Reading a nanobody interface on an EF-Tu-like domain

The target is a translation elongation factor EF-Tu-like domain-containing protein from Candidatus Curtissbacteria, and the sequence used here may be just one domain of it.

Target sequence: MITNQKVGTVTHYYDKIQVAVVKLTKGDLKIGDKVEFLDKSGSPFTQTVSSMQIEHANIDIAKSGDEFGLKTEKPVKTNSPITKVA

The binder is a nanobody of 118 residues, with three variable loops (CDR1, CDR2 and CDR3) on a supporting framework.

Starting design: QVQLVESGGGLVQAGGSLRLSCAASGSIFSIFFIGWYRQAPGKERELVAAILWAGDSTYYADSVKGRFTISRDNAKNTVYLQMNSLKPEDTAVYYCAADSLRRKKEYWGQGTQVTVSS

Structure prediction before any mutation:
């Protein structure tokens, strides 16, 4: 049993610039963490967190309650989970 | 809350260059995404280039890749569109627009005319 944990939801997606708006509801995320998203077809894919930002700054850590932008490698389905991969 | 003022438009011959500026003022910490849109007569407004206010993520429409460069100067709260190798097809009113992280608020400039003569 792997300890994959849903940490939040993708609340909006900027298709052109490939940035997911994520609302964290559990735990934290850091640059370098691995996460799982669902692509537009609902298929899972994994990526490393390489870039996160809020309106005025890049951030290195996001915590529960935060809403932030996260650069994605592929288009992501809106209203889908983001899961932290152990 | 956020005011956007475009400048730098004008008349230019094909092959020439222009640099558009979009100066932001007011509640600038609410800006997440900023983009340059254009609208030619009889056509729908289209996003041609975009940048996040923080970070290095950019977008270019296929029709402008390699010719246009978006950049920002955070000390001046200004986003630029460098337009090189201009073509008559680039003739349009160019707008800068910004939105907040959750896309609940959009801000638009007044537009600046770019006219490229053959």
């Amino acid at each position: 049993m792997i300890t994959n944990q849903k940490v939040g939801t993708v609340t909006h997606y900027y298709d052109k610039i490939q940035v997911a708006v994520v609302k964290l509801t559990k735990g934290d995320l850091k640059i370098g963490d691995k996460v799982e998203f669902l692509d537009k077809s609902g298929s899972p894919f994994t990526q490393t967190v390489s870039s996160m930002q809020i309106e005025h700054a890049n951030i290195d850590i996001a915590k529960s309650g935060d809403e932030f932008g996260l650069k994605t490698e592929k288009p992501v389905k809106t209203n889908s989970p983001i899961t932290k991969v152990a | 809350q956020v005011q956007l003022v475009e400048s730098g438009g004008g008349l230019v011959q094909a092959g020439g260059s222009l640099r558009l500026s979009c100066a932001a003022s007011g509640s600038i910490f609410s800006i997440f995404f900023i983009g340059w849109y254009r609208q030619a007569p009889g056509k729908e407004r289209e996003l041609v280039a975009a940048i996040l206010w923080a970070g290095d993520s950019t977008y270019y429409a296929d029709s402008v890749k390699g010719r246009f460069t978006i950049s920002r100067d955070n000390a001046k709260n200004t986003v630029y569109l460098q337009m090189n190798s201009l073509k008559p097809e680039d003739t349009a009113v160019y707008y800068c627009a910004a939105d907040s992280l959750r896309r609940k608020k959009e801000y638009w400039g007044q537009g600046t005319q770019v006219t490229v003569s053959s």

The site on the target combines strand residues H12, Y14, V19, V21, Q53, E67, F68, G69 and K71 with loop residues K16, I17, I54, E55, H56, A57 and N58. Numbering runs sequentially along each chain and follows no antibody scheme. All structures and binding outcomes here are computed predictions, and none has been measured.

Each step makes one substitution in the binder and compares the result with the reference, meaning the best design so far. The starting design is the first reference.

Q: What does F32L, in CDR1, do to the starting design?

A: Predicted binding is weaker. The binder's F32 lies against target residues Y14, V19, Q53, I54, E55 and G69, and with leucine the complex cannot be modelled with confidence. Leucine is still hydrophobic, but it probably cannot cover this broad patch as a flat ring does. Phenylalanine stays.

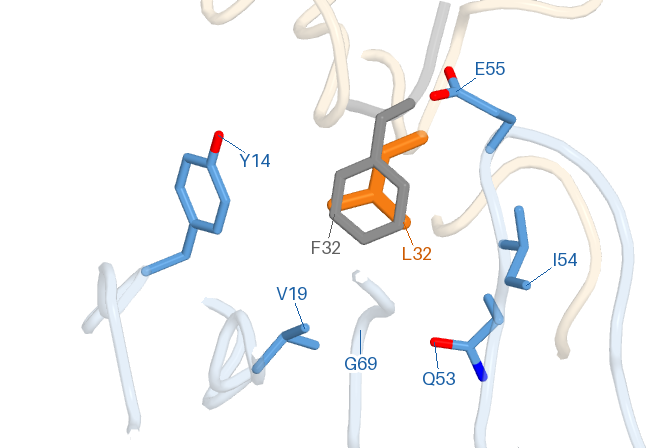
Binder substitution F32L near target Y14, V19, Q53, I54, E55 and G69, with the old side chain in gray, the new one in orange and target residues in blue. These views use one predicted model apiece and draw its polar contacts as dashes; a bond that most other predictions lack is treated as absent in the text.

Q: How does G55Q, in CDR2, fare?

A: It is inferior by the score. The backbone of binder G55 forms a hydrogen bond with target N58, while the glutamine variant has no reliable placement. Glycine allows backbone angles that other residues find costly and takes up very little room, and either property may matter for this bond. The reference is unchanged.

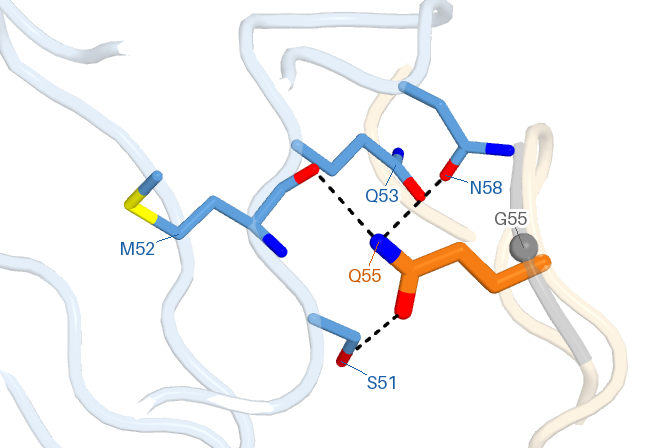
G55Q in the binder, shown with target S51, M52, Q53 and N58.

Q: What follows from R102N, in CDR3?

A: Predicted binding is about the same. The binder's R102 rests against target E67 and forms a salt bridge with it, whereas the shorter, neutral asparagine only grazes E67. The bridge therefore seems to add little, as can happen when water competes for both charges. With no gain, arginine is retained.

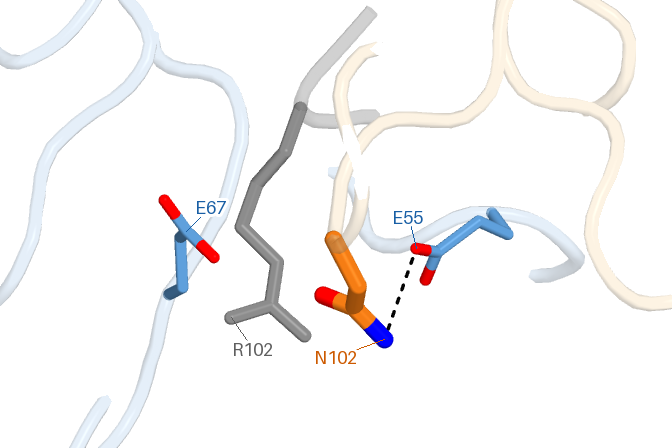
The binder's R102N beside target E55 and E67.

Q: And if CDR2 receives T58I?

A: This variant is superior by the score. Threonine and isoleucine at binder position 58 both make only marginal contact with target I17, so the contacts do not explain the gain. Trading a hydroxyl for more hydrocarbon might help the nanobody's own packing, but that is conjecture. T58I joins the reference.

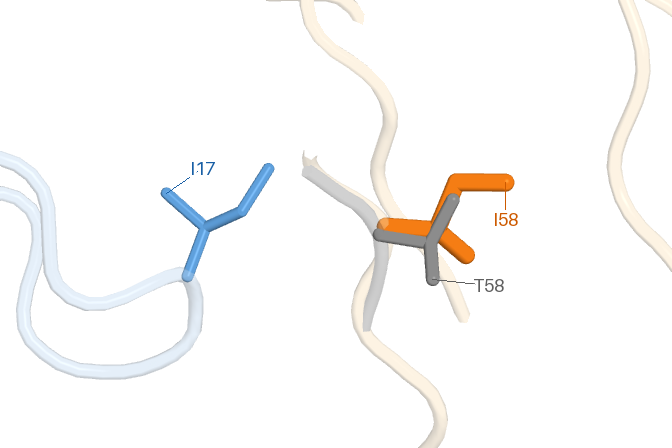
Binder substitution T58I with target I17.

Q: Next door in CDR2, what is the effect of Y59L?

A: Predicted binding becomes much weaker. The binder's Y59 leans on target K16 and I17, and the leucine variant yields no trustworthy model of the complex. A tyrosine ring can lie along the hydrocarbon stem of a lysine while also meeting an isoleucine. Leucine probably lacks the reach and shape to do both, and it is dropped.

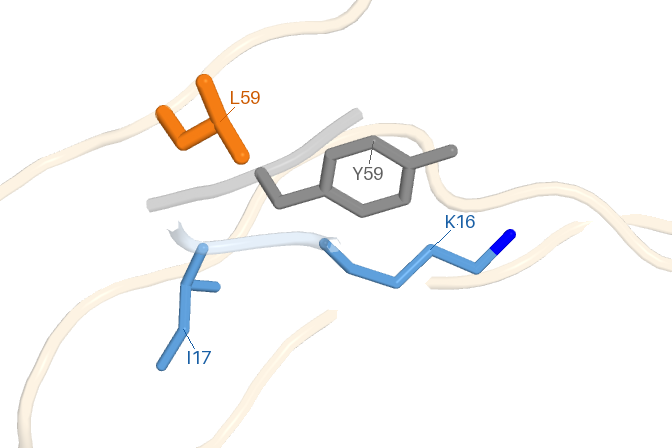
Y59L on the binder, drawn with target K16 and I17.

Q: How does W53R, also in CDR2, compare with the reference?

A: Predicted binding is stronger. The binder's W53 only skims target E55 and H56, and so does the arginine, so no new contact accounts for the result. A positive charge near acidic E55 may help, as may removing a large hydrophobic ring that the target leaves mostly uncovered. The reference now carries T58I and W53R.

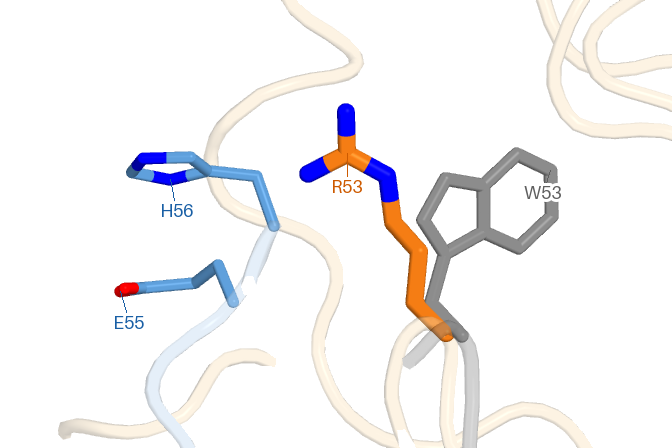
Binder substitution W53R next to target E55 and H56.

Q: What happens with L101R, in CDR3?

A: The design is far inferior by the score. In the reference, binder L101 sits against target V21, E55 and F68, but with arginine no dependable binding arrangement emerges. Although E55 is acidic, V21 and F68 are nonpolar, and pressing a charged group into such surroundings is likely to be costly. Arginine is not adopted.

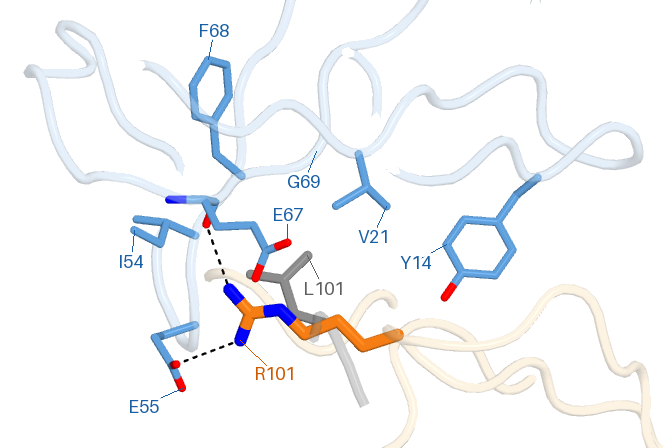
The binder's L101R among target Y14, V21, I54, E55, E67, F68 and G69.

Q: Where does I31Y, in CDR1, leave the design?

A: Its predicted binding is much weaker. Binder residue 31 hardly reaches target E55 as either isoleucine or tyrosine. The visible change is elsewhere, since binder L52 loses its packing against target V19. The larger ring may shift the neighbouring loops or the way the nanobody sits, which would let a peripheral residue disturb the core. Isoleucine remains.

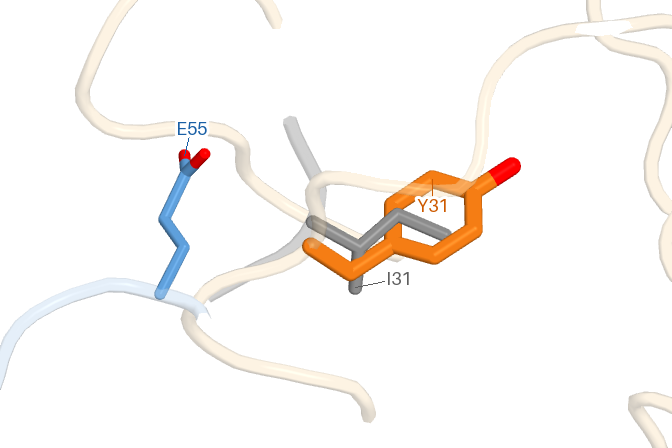
I31Y in the binder, alongside target E55.

Q: Back in CDR3, what comes of L101A?

A: By the score, it is markedly inferior. Binder L101 covers target V21, E55 and F68, and the alanine variant cannot be placed with any certainty. A lone methyl group would leave much of that surface uncovered. Together with L101R, this suggests that the position needs substantial nonpolar bulk. The reference stands.

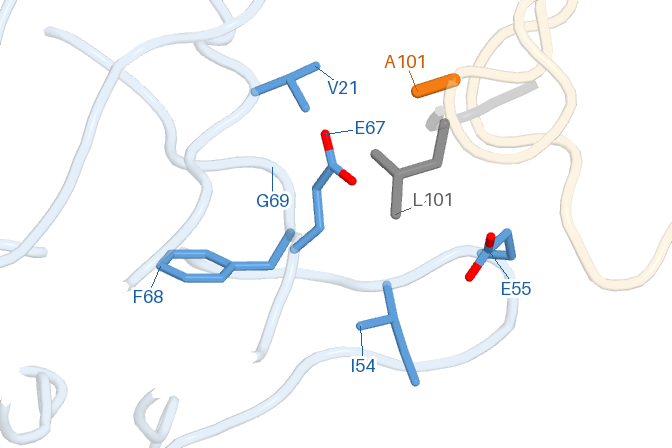
L101A laid onto the earlier design's pose, with target V21, I54, E55, E67, F68 and G69.

Q: What about R102E, one residue further along CDR3?

A: Predicted binding is far weaker. In the current reference, binder R102 only brushes target E67, yet glutamate there leaves the docking uncertain. Neutral asparagine was tolerated in the starting design, so losing the positive charge is an unlikely explanation on its own. Repulsion from the target's acidic E67 and E55 fits both results. Arginine is kept.

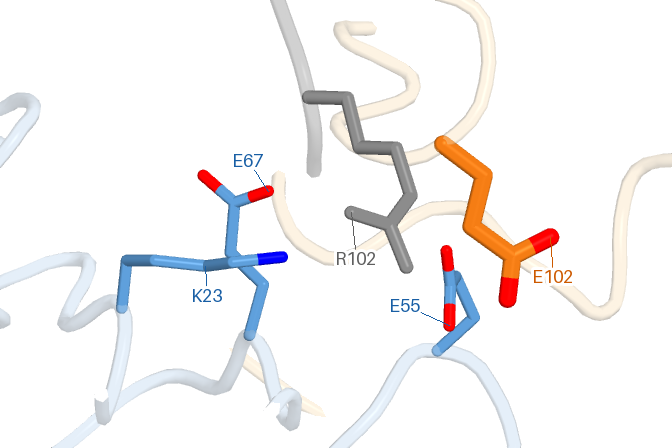
R102E laid onto the earlier design's pose, with target K23, E55 and E67.

Q: How does the design respond to L52W, in CDR2?

A: It is much inferior by the score. The binder's L52 nestles against target I17, V19 and Q53, and tryptophan gives no credible complex. Leucine suits the aliphatic I17 and V19, while a rigid double ring probably needs more space than they leave. Position 52 stays leucine.

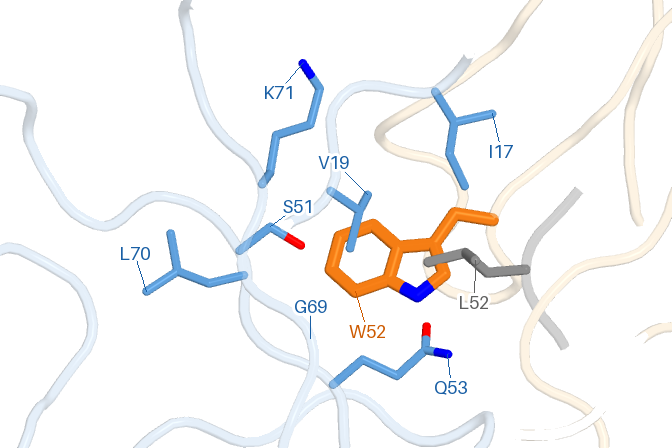
Binder substitution L52W with target I17, V19, S51, Q53, G69, L70 and K71.

Q: What does F32L do now that the reference carries T58I and W53R?

A: Predicted binding is weaker again, this time by a large margin. Binder F32 still spans target Y14, V19, Q53, I54, E55 and G69, and the leucine version again lacks a convincing pose. The gains in CDR2 apparently cannot make up for the missing ring, so F32 is kept.

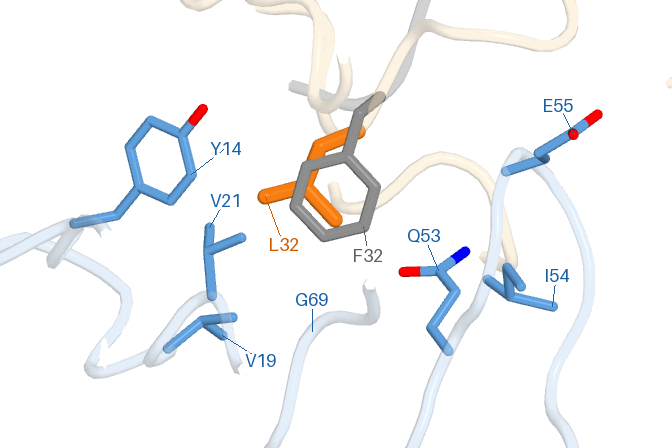
The binder's F32L amid target Y14, V19, V21, Q53, I54, E55 and G69.

Q: What is the result of L101W, in CDR3?

A: The variant is superior by the score. Leucine at binder position 101 meets target V21, E55 and F68. Tryptophan keeps V21, gives up the other two, and packs against H12, Y14 and E67, with a backbone hydrogen bond to Y14. Its broad ring seems well suited to the aromatic H12 and Y14, and it supplies the largely nonpolar bulk that arginine and alanine do not. L101W is carried into the reference.

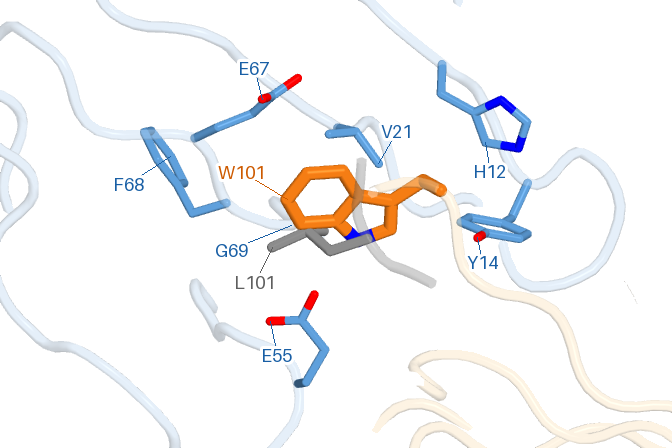
L101W in the binder, surrounded by target H12, Y14, V21, E55, E67, F68 and G69.

Q: How does F33N, in CDR1, turn out?

A: Predicted binding is a great deal weaker. The binder's F33 presses against target Y14 and I17, and with asparagine the position of the nanobody is unresolved. A small polar amide is presumably a poor partner for an aromatic ring and an aliphatic side chain. The substitution is discarded.

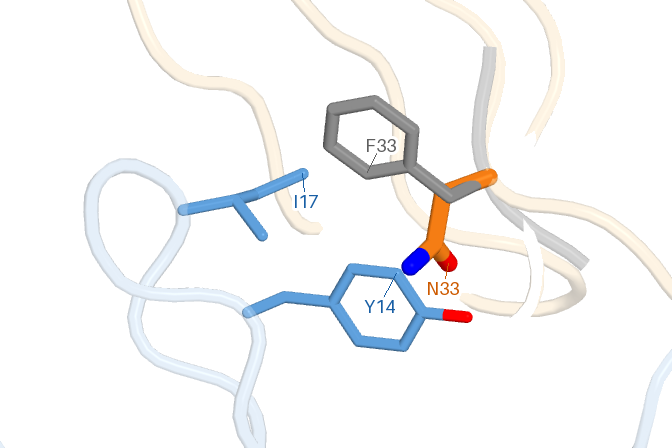
F33N laid onto the earlier design's pose, with target Y14 and I17.

Q: What does S100T, in CDR3, bring?

A: The score marks it as far inferior. Binder S100 makes only glancing contact with target Y14, yet threonine gives no reliable complex, so the contacts say little about why. Its extra methyl group may crowd the loop or alter the backbone between D99 and W101, both of which hydrogen-bond to Y14. Serine stays.

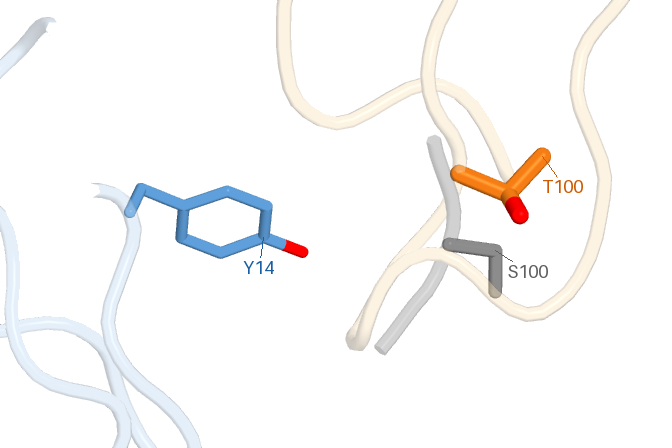
Binder substitution S100T beside target Y14.

Q: How does Y59W, in CDR2, compare?

A: Predicted binding is much weaker. Binder Y59 lies against target K16 and I17, and the tryptophan variant has no well-defined placement. Since both the smaller leucine and the larger tryptophan lose heavily, the position seems to need tyrosine's particular shape, or perhaps its hydroxyl. The reference keeps Y59.

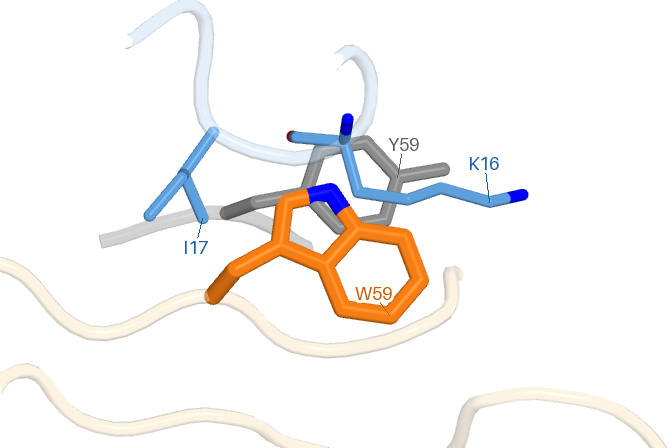
Y59W on the binder, shown with target K16 and I17.

The best design overall carries W53R, T58I and L101W. It is far superior to the starting design by the score, and its interface is modelled with confidence.

Final design: QVQLVESGGGLVQAGGSLRLSCAASGSIFSIFFIGWYRQAPGKERELVAAILRAGDSIYYADSVKGRFTISRDNAKNTVYLQMNSLKPEDTAVYYCAADSWRRKKEYWGQGTQVTVSS

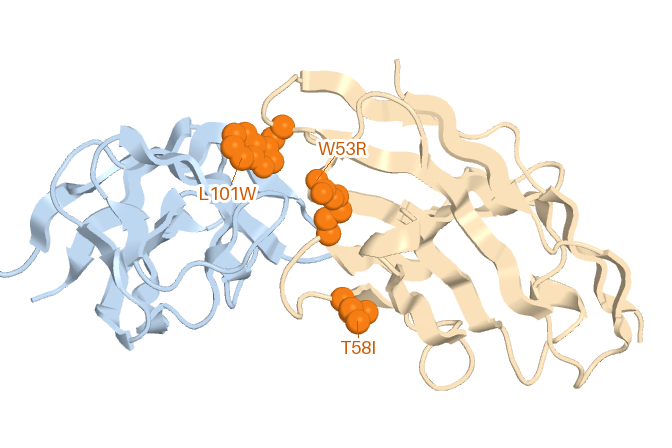
The whole final complex, with the target in pale blue, the binder in pale orange and the side chains that differ from the start as orange spheres.

The predictions favor a binder that covers the target's Y14, I17, V19 and V21 with well-fitted hydrophobic side chains. In this nanobody that means phenylalanine at 32 and 33, leucine at 52 and tryptophan at 101, with tyrosine at 59 against target K16 and I17. Binder D99 and the backbone of W101 add hydrogen bonds to target Y14, and glycine at 55 offers its backbone to target N58. Isoleucine is preferred to threonine at binder position 58, for reasons the contacts leave open.

Near the target's acidic E55 and E67, the predictions favor arginine at binder position 53 and a positive or neutral residue at 102. In the final model, R53 packs against E55 and R102 forms a salt bridge with it. The changes to avoid, by the same predictions, are negative charge at 102, arginine or alanine at 101, smaller side chains in place of the rings at 32, 33 and 59, and added bulk at 31, 52, 55, 59 or 100.